Interviewer: How does a minibinder grip a largely helical surface where nonpolar side chains lie among polar and charged ones? Our target is a carboxymuconolactone decarboxylase-like domain-containing protein from leotiomyceta.

Target: MKEALLKTGIIYGIPRLINAFRSLITAIPSPESNETVSIRSHIRVPADTDERGLAYMRNIFRADLDPFLGTMEAYWPDLRTLVVTTIYGYYQSDVSILDAVTTSQLNIASLVPMDVTAEVAWHMRGTIRNGGTREQLEAAYGIAIEACRVCEVVLKNEMPKPEDVINEERLF

Starting binder: GLTMSEVFDAAREIARKFTEDMDSPEGRRNLMIAAIALIGSPGVIFDDVTKEELSDFLSEVDPN

Predicted complex (target, then binder):
Amino acid sequence: MKEALLKTGIIYGIPRLINAFRSLITAIPSPESNETVSIRSHIRVPADTDERGLAYMRNIFRADLDPFLGTMEAYWPDLRTLVVTTIYGYYQSDVSILDAVTTSQLNIASLVPMDVTAEVAWHMRGTIRNGGTREQLEAAYGIAIEACRVCEVVLKNEMPKPEDVINEERLF
Amino acid sequence: GLTMSEVFDAAREIARKFTEDMDSPEGRRNLMIAAIALIGSPGVIFDDVTKEELSDFLSEVDPN
Repeated sequence: MKEALLKTGIIYGIPRLINAFRSLITAIPSPESNETVSIRSHIRVPADTDERGLAYMRNIFRADLDPFLGTMEAYWPDLRTLVVTTIYGYYQSDVSILDAVTTSQLNIASLVPMDVTAEVAWHMRGTIRNGGTREQLEAAYGIAIEACRVCEVVLKNEMPKPEDVINEERLF
Repeated sequence: GLTMSEVFDAAREIARKFTEDMDSPEGRRNLMIAAIALIGSPGVIFDDVTKEELSDFLSEVDPN
């Protein structure tokens, strides 16, 4: 099941793949030992790609990063590689065209219509932690909600609100 | 569902609600954010658009 999810996540979206990971580890916290081995560890990537991805994620996730990646490494190391190296290392962390605040705003805009509340909250925090303003966070969220209205997307989950995220005790 | 021409018009309408000056860096950014939010939503019809329609929208996001 893990391998099928890993290969298809790019089609239905990485946030849904991460939510599947969270459900799997809740239901099956101690998988078989052969299910925790990477089958891609022999594939080489430039070391600066991983470093760039980790540095970018550290700024967004702060104290949450080590538990998140540590659990992922122990349970599903190939998912950690997808997230750190591909998603953040190759794509998200490049700020030569779109800066980190704009990238965070785009992530919110893409995530809200997917009804993936945990991932929305992460990138709301990321907007502020990357140096964005309350107005920029509110604009990204408000635009995403208006897009849902226009496209008739029904949100079944309670979305995190910019006000609540900004007032989080451990935001900084 | 929304056609691509309707997506472009909706992106403009939405961005105007959150932007004081659409001819600013903020306006261009909000237009791009709105387009991405619409394109990523279900129910969009990815039909053919004219080269002119596509060029007009792209120049509003990035007027080189």

Designer: Initially, the binder's first two helices lay nonpolar side chains against target residues such as Leu106 and Ile143, while its Lys17 forms a salt bridge with target Glu146. All structures and binding effects here are computed, and none has been tested experimentally. Each variant is made from the template, the best design so far.

Interviewer: Is R29Q+P42M expected to raise or lower affinity?

Designer: To lower it. In the template, helix 2's Arg29 grazes target Thr102 and loop residue Pro42 rests against target Val153. The variant has no reliable modelled placement, so contacts cannot explain the loss.

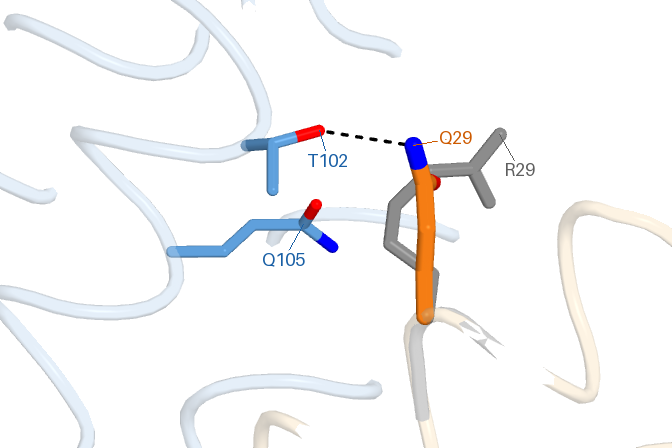
R29Q near target Thr102 and Gln105, with the old side chain gray, the new one orange and target residues blue. Throughout, dashed lines are the polar contacts of just the one model drawn; the text goes by what most predictions agree on, which may be fewer bonds.

Interviewer: Should L54K be avoided?

Designer: No, it greatly boosts predicted binding and enters the template. In helix 3, Leu54 has no lasting target contact. Lysine lies against target Ser23 and Leu24 and hydrogen-bonds to the backbone of Arg22 and Thr26, so its carbon stem and amine tip probably suit this mixed patch. Binder Met4, Phe8 and Met32 also gain contacts.

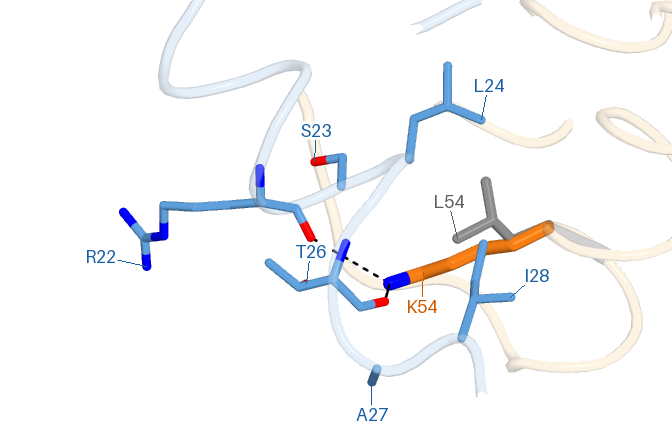
L54K near target Arg22, Ser23, Leu24 and Thr26, with the old binder overlaid on the new pose.

Interviewer: After F8H, how well does the binder bind?

Designer: Far less well, by prediction. Helix 1's Phe8 touches target Leu24, whereas histidine makes no stable contact. A smaller, more polar ring seems a poor partner for leucine.

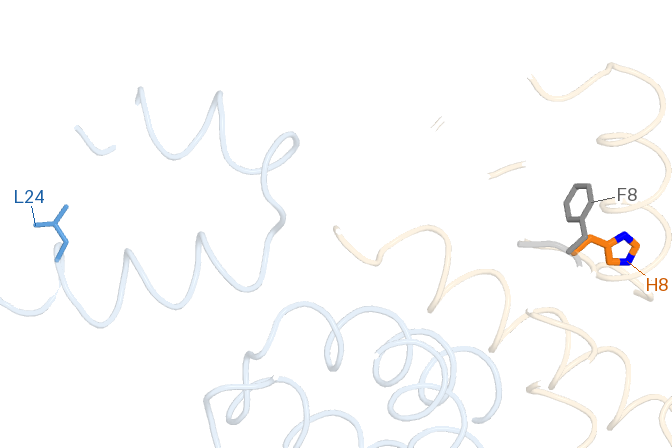
F8H beside target Leu24.

Interviewer: Is N30D an improvement or a regression?

Designer: A large predicted regression. Both side chains meet target Ile143 from helix 2, though binder Lys54 loses its hydrogen bond to target Thr26. The contacts explain little, but a charge beside isoleucine may be costly.

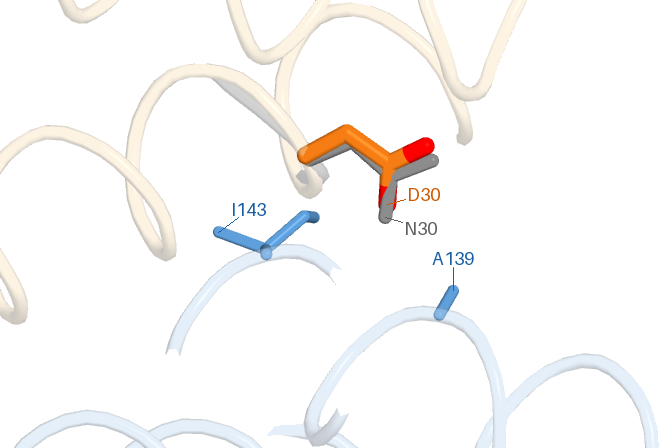
N30D near target Ala139 and Ile143.

Interviewer: Is A35L+I39W expected to enhance or reduce affinity?

Designer: To reduce it sharply. In helix 2, position 35 still touches target Met1, while Trp39 extends beyond isoleucine's partner, target Leu5, to Met1, Ala20 and Leu24. Binder Phe46 and Asp47 lose their backbone hydrogen bonds to target Ser23, so the combined bulk may displace their loop.

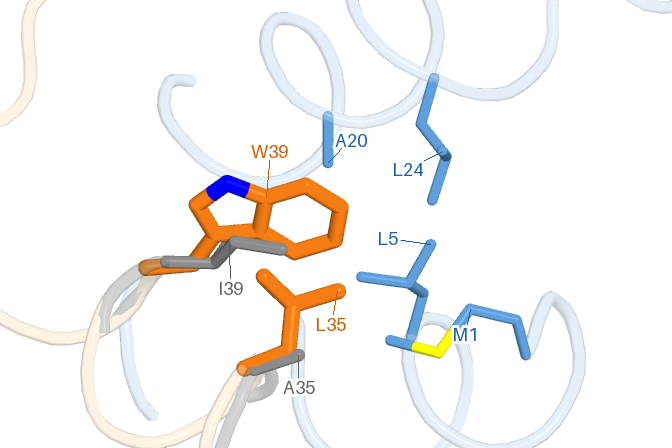
A35L+I39W among target Met1, Leu5, Ala20 and Leu24.

Interviewer: Should L38A be avoided?

Designer: Yes, predicted binding drops steeply. Helix 2's Leu38 nestles against target Ala147 and Val150, and with alanine the binder's position becomes uncertain. A methyl group is probably too short to fill that space.

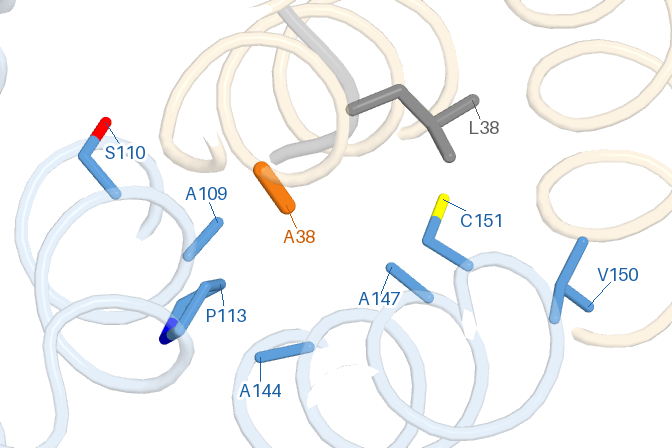
L38A near target Ala147, Val150 and Cys151.

Interviewer: How well does it bind after L38P?

Designer: Much less well than the template, the prediction says, again without a trustworthy pose. Proline also removes leucine's reach toward target Ala147 and Val150, and may distort the helix.

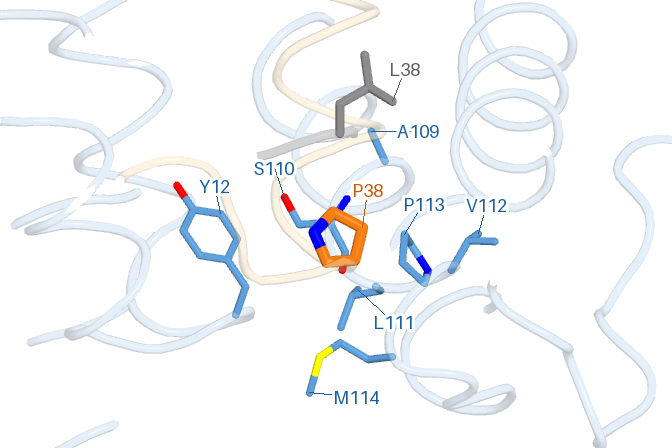
L38P overlaid on the earlier pose, near target Ala109, Ser110 and Pro113.

Interviewer: Is A37F+K54Y a step forward or back?

Designer: A long step back in predicted binding. Helix 2's Ala37 touches target Ala109, and phenylalanine adds Pro113, Ala144, Ala147 and Cys148. Binder Tyr54 meets target Leu24 and Ala27 but lacks lysine's hydrogen bonds. Either crowding or those missing bonds could be responsible.

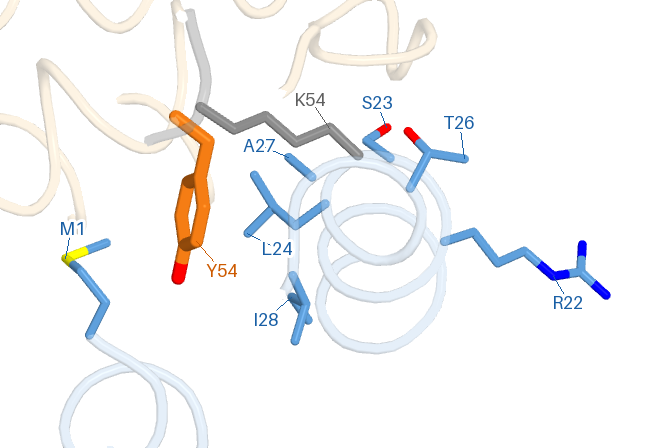
K54Y near target Arg22, Leu24, Thr26 and Ala27.

Interviewer: Is P42I+F46L expected to strengthen or weaken binding?

Designer: To weaken it greatly. In the binder's loop, position 42 trades target Val153 for a glancing contact with Cys151. Phe46 spans target Arg16, Asn19, Ala20 and Ser23, while leucine holds none of them steadily. The loop seems to loosen at both positions.

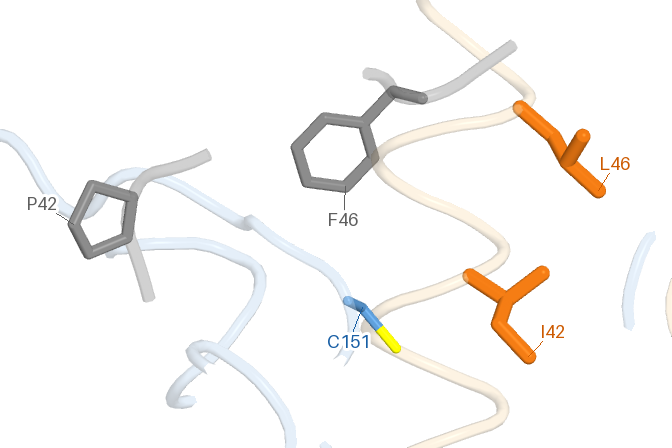
P42I+F46L with target Cys151, the old binder overlaid on the new pose.

Interviewer: Should K51Y+F57L be avoided?

Designer: Yes, modelled binding falls heavily. In helix 3, Lys51 leans on target Ala27 and Phe57 brushes target Leu24, and neither replacement keeps a steady contact. Binder Met4 gains contacts while Phe8, Phe18 and Met32 lose some, suggesting a shifted fit.

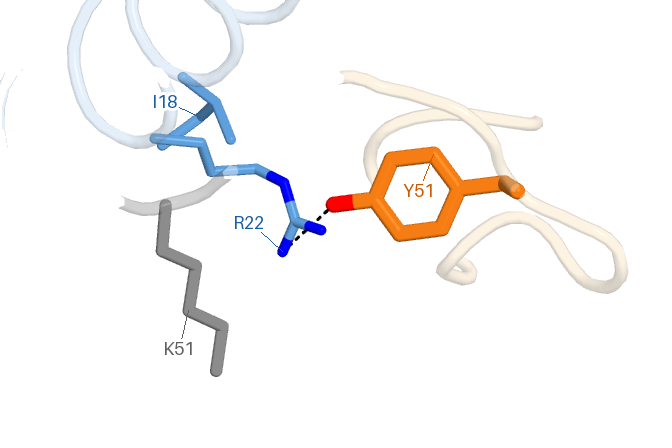
K51Y with target Ile18 and Arg22, the old binder overlaid on the new pose.

Interviewer: After I39R, how does binding fare?

Designer: It is predicted to be far weaker. Isoleucine touches target Leu5, whereas arginine meets Ala20 instead. New hydrogen bonds form elsewhere, but binder Met4, Phe8 and Met32 lose contacts. As with tryptophan, a longer side chain may fit poorly here.

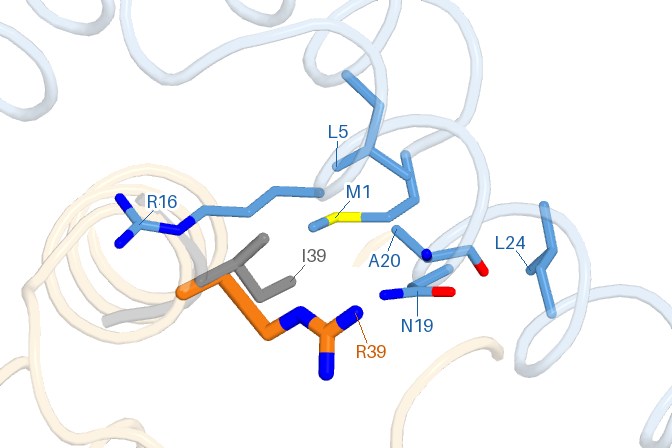
I39R near target Leu5, Arg16 and Ala20.

Interviewer: Is F8A+A10E an improvement or a regression?

Designer: A large computed regression. In helix 1, Glu10 settles against target Val150, which alanine only skims, but Ala8 loses target Leu24. That echoes F8H, although the two substitutions' effects cannot be separated.

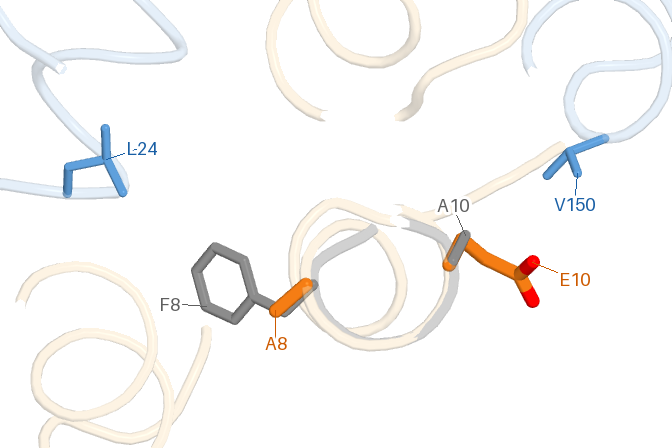
F8A+A10E with target Leu24 and Val150.

Interviewer: Is P42L+V61L expected to raise or lower affinity?

Designer: To lower it greatly. Position 42 switches from target Val153 to Cys151, and position 61 in helix 3 loses target Met1. Proline's rigidity may shape the loop, but each of these Pro42 replacements comes with another substitution.

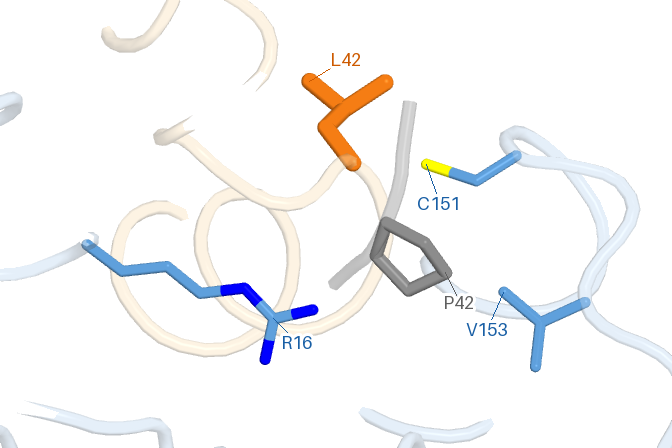
P42L near target Arg16, Cys151 and Val153.

Interviewer: Should D47Y+K51L be avoided?

Designer: Yes, predicted binding drops sharply. Loop residue Asp47 hydrogen-bonds through its backbone to target Ser23. The variant loses that bond and the neighboring one from binder Phe46, perhaps through a changed loop shape. Leu51 keeps only a trace of lysine's contact with target Ala27.

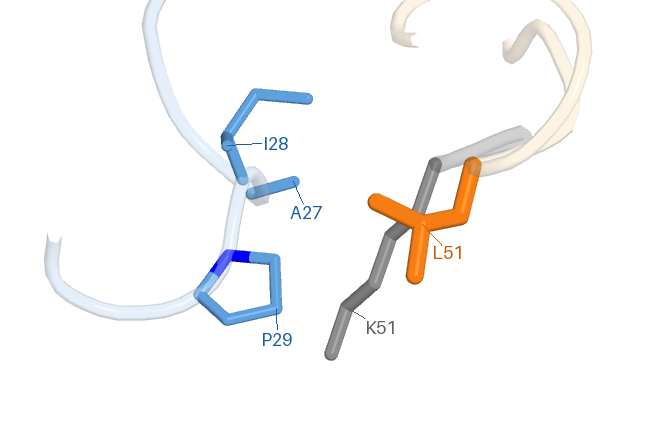
K51L near target Ala27, Ile28 and Pro29.

Interviewer: How well does it bind with F46L alone?

Designer: Far less well, by prediction. Of phenylalanine's target partners, leucine keeps only Asn19, and the loop's hydrogen bonds to target Ser23 vanish. Being nonpolar is apparently insufficient without the ring's broad face.

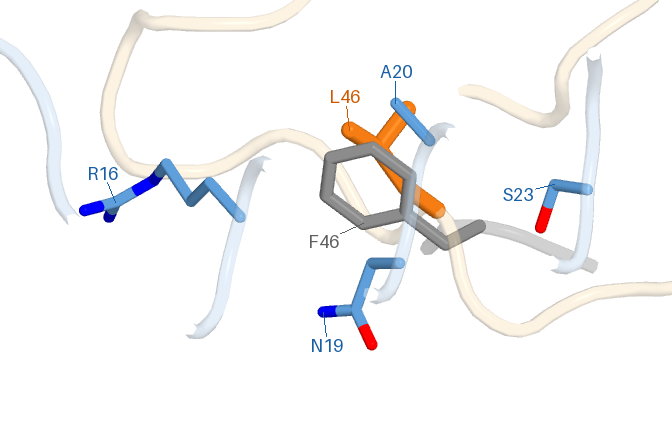
F46L against target Arg16, Asn19, Ala20 and Ser23.

Interviewer: Is F18Y+E20D an improvement or a regression?

Designer: A predicted improvement, and both substitutions join the template. In helix 1, Tyr18 keeps phenylalanine's contacts with target Ala139, Gly142 and Ile143, gives up Glu146, and adds a hydrogen bond to Gly142's backbone. Loop position 20 has no lasting contact either way. The new hydroxyl is a plausible cause, but no variant isolates it.

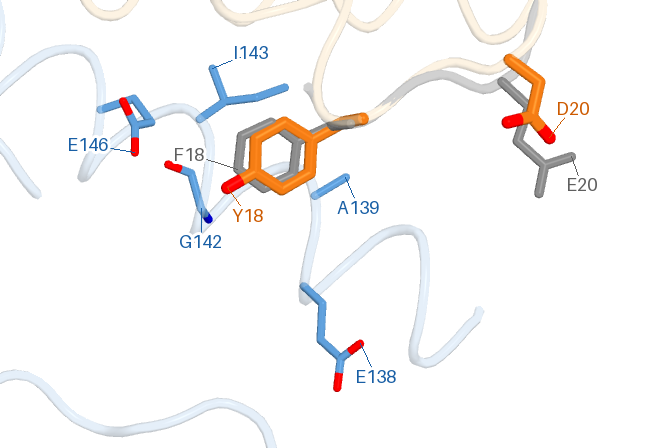
F18Y+E20D with target Ala139, Gly142, Ile143 and Glu146.

Interviewer: Is D48E+K51R expected to enhance or reduce affinity?

Designer: It is expected to do neither, so the template stays. Loop position 48 makes no steady contact before or after, and position 51 exchanges a faint touch on target Ala27 for contact with Pro29. Both substitutions preserve charge, which may explain the tolerance.

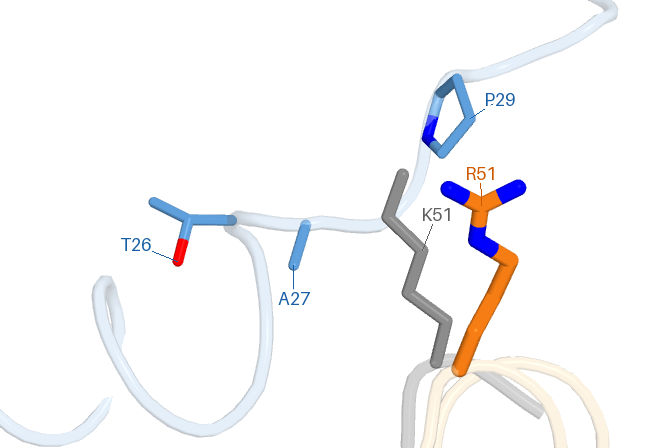
K51R near target Thr26, Ala27 and Pro29.

Interviewer: Which design comes out best overall?

Designer: The one carrying F18Y+E20D+L54K. It has a confidently modelled interface and is predicted to bind far better than the start.

Final binder: GLTMSEVFDAAREIARKYTDDMDSPEGRRNLMIAAIALIGSPGVIFDDVTKEEKSDFLSEVDPN

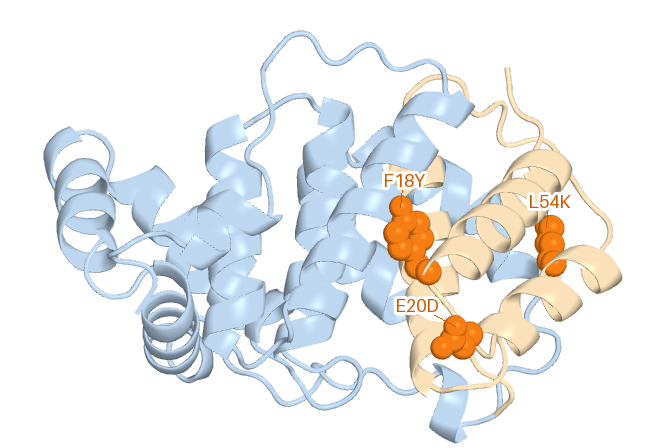
The final complex, with the target pale blue, the binder pale orange and the F18Y+E20D+L54K side chains as orange spheres.

Interviewer: What does this target want from a binder?

Designer: The predictions favor a nonpolar face on helix 2, with Met32, Ile33 and Ile36 around target Leu106, Leu38 against target Ala147 and Val150, and Ile39 against target Leu5. They also favor phenylalanine at binder position 8, beside target Leu24, and at 46, in a loop whose backbone bonds to target Ser23.

Around that core, they favor side chains that combine packing with a polar tip. Binder Lys54 is the clearest case, although in the final model it lies against target Ser23, Leu24 and Ala27 without its earlier hydrogen bonds. Binder Tyr18, tried only alongside Asp20, may be another.

They argue against shrinking binder positions 8, 38 or 46, putting proline at 38, or introducing aspartate at 30 or arginine at 39. Paired substitutions also suggest caution about replacing Pro42 or adding bulk to helix 2, where extra contacts can accompany much weaker predicted binding.